The binder, a nanobody, covered a surface of the glycine cleavage system H protein of Nitrosomonas europaea formed by several strands, a connecting loop and the edges of nearby helices. All structures and binding effects described here were predicted by computation, and none was measured in a laboratory.

Target sequence: MSVPAELKYTESHEWVRLEADGSVTVGITQHAQELLGDMVFVQLPDVGRALAQREDCAVVESVKAASDIYAPLGGEVIAVNSEVETSPEKINEDCYAAWLFKLKPANAGEVDGLLDAGGYQKLLDSEAH

Starting nanobody sequence: QWQLVESGGGLVQAGGSLRLSCTASGFTIGIRLSGWYRQTAGNEREWVAFISRKGRTKYADSVKGRFTISRDNAKNTVYLQMNSLKPEDTAVYYCATLHRDRGLGEYYWGQGTPVTVSS

Predicted complex (target, then binder):
């Protein structure tokens, strides 16, 4: 199961990429998309929405289940991926390329509280039982 | 308590049409993802059509162009208009809606309505 080493992760199976300009890009992990199965619809937050850390802000809906997506950090939504909204199956094809939204963090220090790849892999190993 | 009741199934000749209805009680259907699935004997349920909260629709390839899903929020009802029916469309049709306020987002199912398409 792929867990890219350069990303940060949440316990609710979001991945986070810290961009050079200080913004963050958010998507769901390989584990999450495998649990959900084939995607049917994605509901993304409005650009400009202010989020608190761990606030539900998006929904991914599949042929067998749905999941809320939680903001990994507090901040403002600065972009959403309209290609994923139009073609949600891109998440199944490559969830690390199929980002959902981007944030401008209100408090960049919150990134330090996220899991690194090793910590996330440990979480996955414990949940497999 | 939540209920989904399907109706509109029956026997129809190939080439004919049926309109299935799925009426919800105990919750508002228009704020949730809804869909239709079908099941033939000895097989797993397969999805047929979905309608999102915002009214976007998706169809399985086998029914695309022949079936239309729609919703009437005032009647708390989702419809499946089935045109140009084929014997292969014979199945029990189930209405489903997402249930997310009790943990995992899982589908809640109706009891099913049988559709038979004769050749």

Residues were numbered sequentially along each chain, without an antibody scheme. Initially, CDR1 and CDR2 gathered around target Phe41, framework residues Tyr37 and Trp47 met target Val63, and CDR3 followed the target from Val59 to Asp68. Each step was compared with the parent sequence, the best design up to that point.

Step 1, Arg100Lys, changed a CDR3 arginine that touched target Val59 and formed a salt bridge with Asp68. Owing to this change, the modelled complex probably weakened, and the parent was kept. The binder could not be placed reliably, so the cause was unclear, although positive charge alone seemed insufficient.

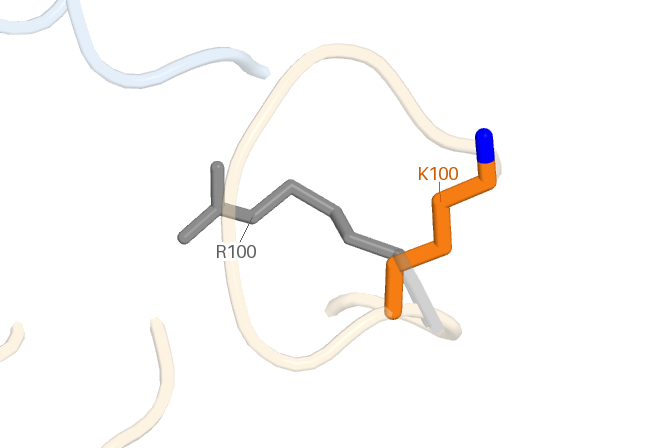
Arg100Lys, with the old binder laid onto the new pose, the old side chain gray and the new orange; target residues, blue elsewhere, were too distant to draw. Each close-up shows one of several predicted models, with close polar atoms joined by dashes; the discussion ignores those that don't recur across predictions.

Step 2, Gly105Trp, replaced a CDR3 glycine whose backbone hydrogen-bonded to that of target Ala66. The substitution reduced predicted affinity and was dropped. No dependable pose emerged; an indole may have been too bulky where the two backbones met.

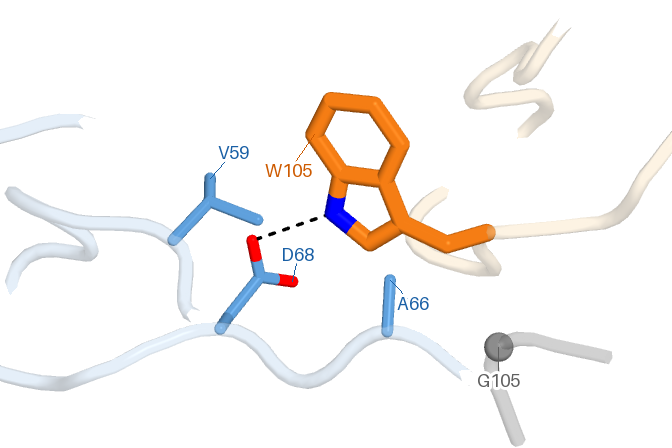
Gly105Trp, with target Val59, Ala66 and Asp68.

Step 3, Thr57Trp, altered a CDR2 residue that only grazed target Phe41. Checked in silico, it made little difference, and threonine stayed. The variant's placement was uncertain, leaving no contacts to interpret.

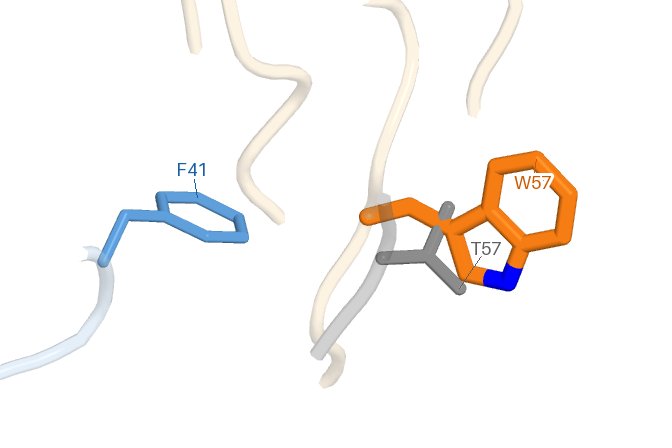
Thr57Trp, with target Phe41.

Step 4 was Ser52Asn + Leu104Trp + Tyr107Phe. In CDR2, Ser52 lay against target Phe41. In CDR3, Leu104 had no consistent partner, while Tyr107 touched target Lys64 and hydrogen-bonded to the backbone of target Ser62. Owing to these changes, the modelled complex strengthened greatly, and the variant became the parent sequence.

Asn52 still met target Phe41, Trp104 reached target Leu35, Leu36, Ala65 and Ser67, and Phe107 lay against target Val63 and Lys64 without the hydrogen bond. Covering a largely nonpolar patch with the indole plausibly helped, but no change was tested alone.

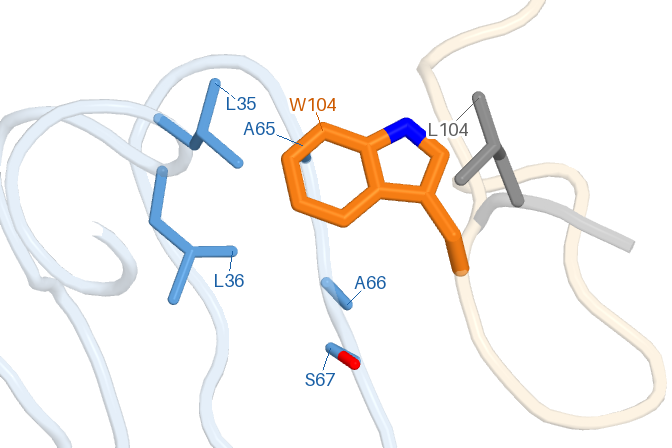
Leu104Trp, with target Leu35, Leu36, Ala65, Ala66 and Ser67.

Step 5, Lys58Arg, changed a CDR2 lysine that rested on target Val40 and Phe41 and paired with Glu89. The substitution was roughly neutral for predicted affinity and was not adopted. Arginine kept the packing and traded the salt bridge for hydrogen bonds to the target backbone at Val40, Glu85 and Thr86. Binder Arg56 and Arg100 lost some packing, so gains and losses may have cancelled.

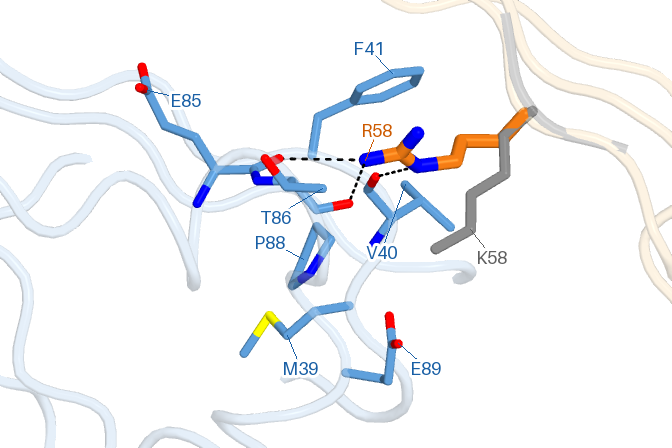
Lys58Arg, with target residues including Val40, Phe41, Glu85, Thr86 and Glu89.

Step 6, Arg56Ile, replaced a CDR2 arginine lying against target Phe41. In silico, the variant looked like a poorer binder, and arginine was retained. Isoleucine touched the same ring, so the contacts did not explain the decline.

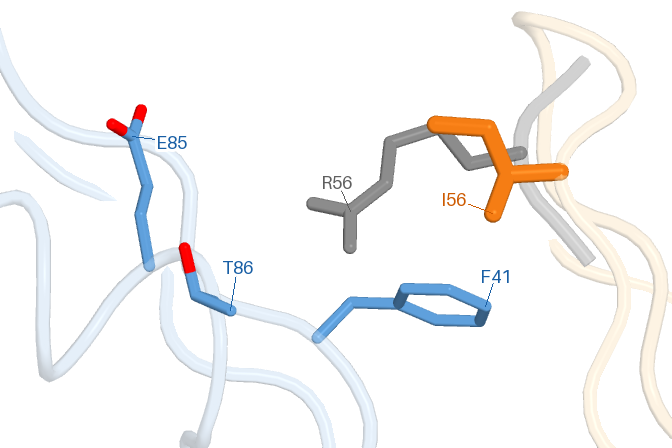
Arg56Ile, with target Phe41, Glu85 and Thr86.

Step 7, Arg100Met, replaced the CDR3 arginine, which now touched target Val59 and Ala66 and still paired with Asp68. Owing to this change, the modelled complex strengthened, and Met100 entered the parent sequence. Methionine only brushed target Ala66, Ser67 and Asp68. Among other losses, binder Arg102 gave up a salt bridge to target Asp56, and binder Trp104 left target Leu35. The contacts did not account for the gain; possibly a neutral side chain avoided the cost of stripping water from a charge.

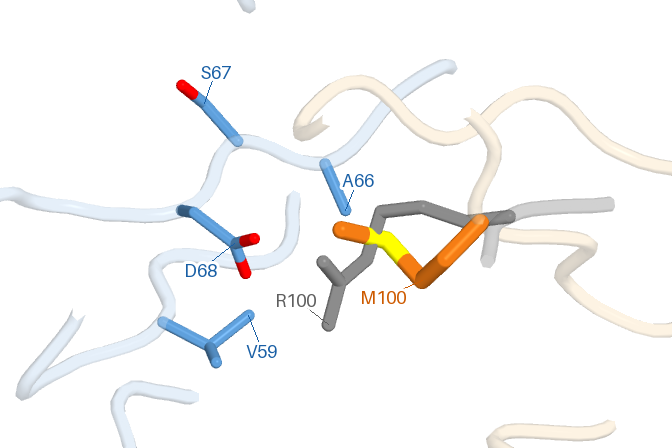
Arg100Met, with target Val59, Ala66, Ser67 and Asp68.

Step 8, Leu33Ser, changed a CDR1 leucine seated against target Phe41 and Glu61. The substitution sharply reduced predicted affinity and was discarded. No reliable arrangement was found, but a small polar side chain probably could not supply the nonpolar bulk needed beside the target's ring.

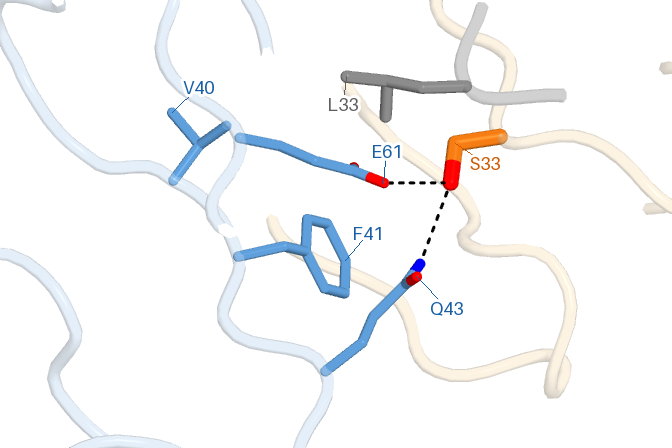
Leu33Ser, with target Val40, Phe41, Gln43 and Glu61.

Step 9 repeated Arg56Ile on the parent carrying Met100, where the arginine still touched target Phe41. Checked in silico, the variant looked about equal to its parent, which was kept. Isoleucine maintained the contact. Binder Trp47, Phe50 and Trp104 gained packing against target Val40, Phe41 and Leu35, respectively, while binder Arg53 lost its hydrogen bond to target Gln43. These adjustments may have offset the cost seen in step 6, suggesting that the effect depended on the surrounding sequence.

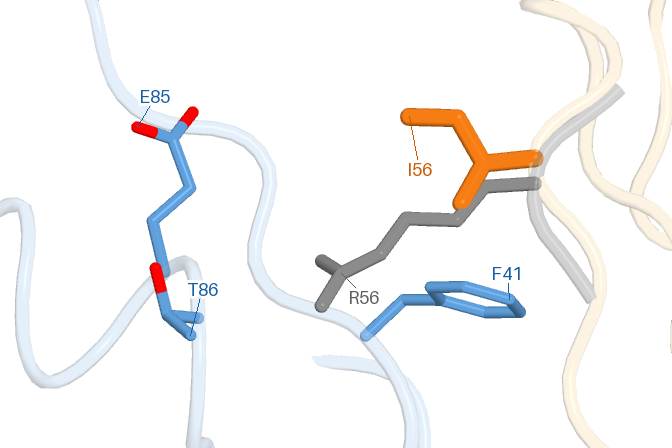
Arg56Ile, with target Phe41, Glu85 and Thr86.

Step 10 was Lys58Leu + Gly103Lys + Gly105Asp. Binder Lys58 touched target Val40, hydrogen-bonded to its backbone and paired with target Glu89. The CDR3 glycines made backbone-to-backbone hydrogen bonds with target Asp68 and Ala66, respectively. Owing to these changes, the modelled complex weakened greatly, and none was kept.

Leu58 met target Val40 and Phe41 without the polar links, and Asp105 preserved its backbone bond. Lys103 touched target Ser12 and Tyr70, paired with Glu14 and hydrogen-bonded to Ser67 and Asp68. Despite further gains elsewhere, binder Leu98 lost target Glu61 and binder Trp104 lost target Ala65. Charges crowded against the target strand may have cost more than the new contacts returned, although the changes could not be judged separately.

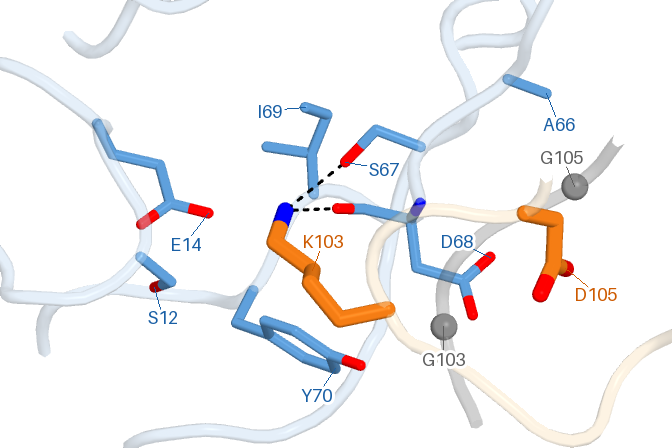
Gly103Lys + Gly105Asp, with target Ser12, Glu14 and Ala66 through Tyr70.

Step 11 was Asn52Phe + Met100Arg + Trp104Tyr. Asn52 touched target Phe41, Met100 skimmed target Ala66 through Asp68, and Trp104 covered target Leu36, Ala65 and Ser67. The substitutions greatly reduced predicted affinity and were dropped. The binder adopted a different pose: Phe52 lay along target Asp56 through Val59, Arg100 bonded to target Ser67, Asp68 and Tyr70, and Tyr104 met target His13, Ala32, Leu35, Leu36 and Ser67. Disturbed packing around target Phe41 was one possible cause, but no single change could be blamed.

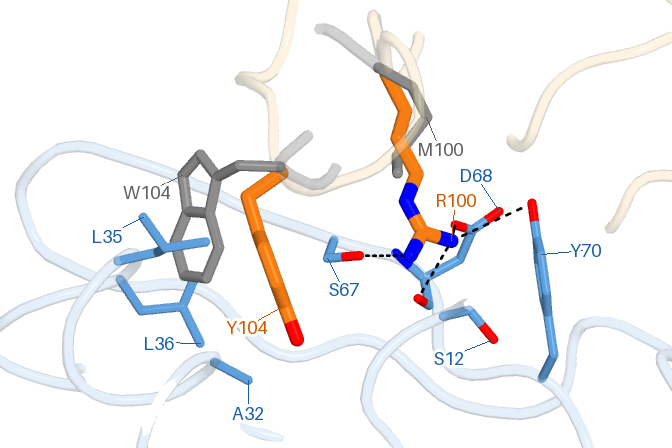
Trp104Tyr + Met100Arg, with the old binder laid onto the new pose and target residues including Leu35, Leu36, Ser67, Asp68 and Tyr70.

Step 12, Leu33Met, changed the CDR1 leucine beside target Phe41 and Glu61. In silico, the variant looked like a better binder, and it became the parent sequence. Methionine kept both contacts, reached target Val40 and hydrogen-bonded through its backbone to target Glu61. Binder Arg32 also engaged target Val59 and Asp68, and binder Phe50 met target Phe41. A longer, flexible, nonpolar side chain probably filled this space better.

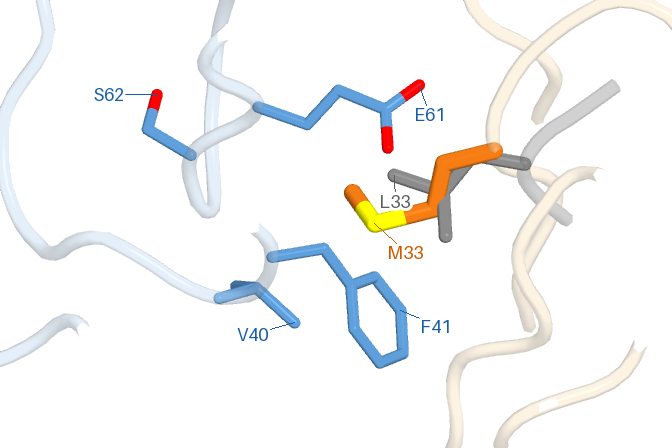
Leu33Met, with target Val40, Phe41, Glu61 and Ser62.

Step 13, Asn52Asp, altered the CDR2 asparagine resting on target Phe41. Owing to this change, the modelled complex strengthened, and Asp52 was carried forward. Aspartate kept the contact and hydrogen-bonded to target Gln43, while binder Arg56 gained a hydrogen bond to the backbone of target Val42. These bonds apparently outweighed repulsion from nearby target Glu61.

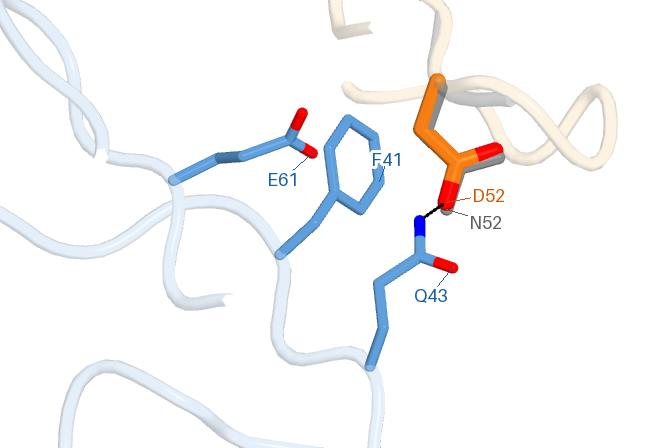
Asn52Asp, with target Phe41, Gln43 and Glu61.

Step 14, Phe107Gly, replaced the CDR3 ring lying against target Val63 and Lys64. The substitution severely reduced predicted affinity and was rejected. The binding geometry became uncertain; glycine probably left the target loop uncovered and made CDR3 more mobile.

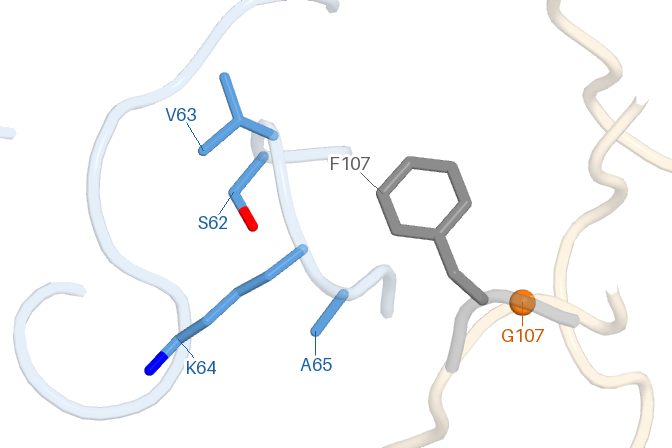
Phe107Gly, with target Ser62, Val63, Lys64 and Ala65.

Step 15, Gly103Ser, changed the CDR3 glycine bonded to the backbone of target Asp68. Checked in silico, the variant looked like a weaker binder, and glycine stayed. Serine preserved the bond and touched target Tyr70, but binder Arg32 and Met100 lost contact with target Val59 and Ala66, respectively. Even a small side chain may have displaced its neighbors.

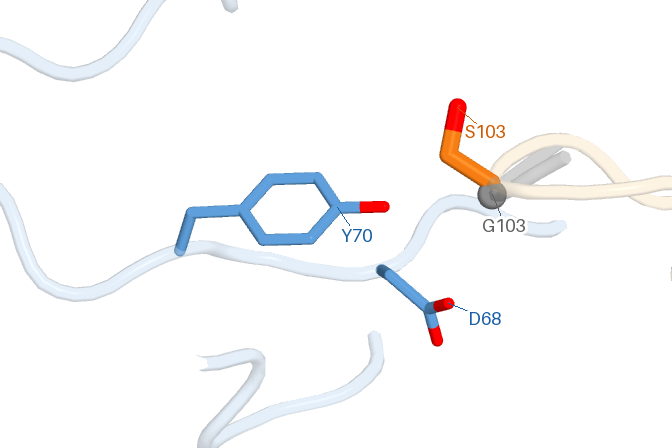
Gly103Ser, with target Asp68 and Tyr70.

The best design overall came from step 13 and carried Leu33Met + Ser52Asp + Arg100Met + Leu104Trp + Tyr107Phe. It was predicted to bind far better than the starting nanobody, with a confidently modelled interface.

Final nanobody sequence: QWQLVESGGGLVQAGGSLRLSCTASGFTIGIRMSGWYRQTAGNEREWVAFIDRKGRTKYADSVKGRFTISRDNAKNTVYLQMNSLKPEDTAVYYCATLHMDRGWGEFYWGQGTPVTVSS

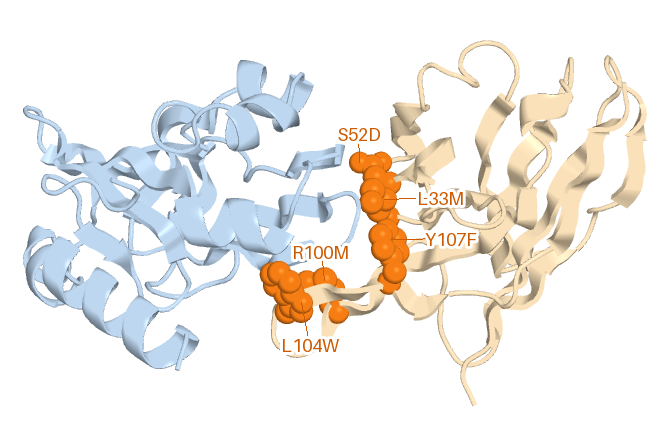
The whole final complex, with the target pale blue, the binder pale orange and side chains differing from the start as orange spheres.

The predictions favored a binder that surrounded target Val40 and Phe41 with nonpolar Met33 and Phe50, supported by Arg56, Lys58 and a compact hydrogen-bond acceptor at position 52. Binder Tyr37, Trp47, Leu98 and an aromatic ring at 107 held the target loop from Val63 to Ala65. Glycines at binder positions 103 and 105 paired with the target backbone, and methionine was preferred to a positive charge at 100. Binder Trp104 covered target Leu35 and Leu36, although its contribution was never isolated. The predictions disfavored small residues at binder positions 33 and 107 and the side chains tried at either glycine, even when those added contacts.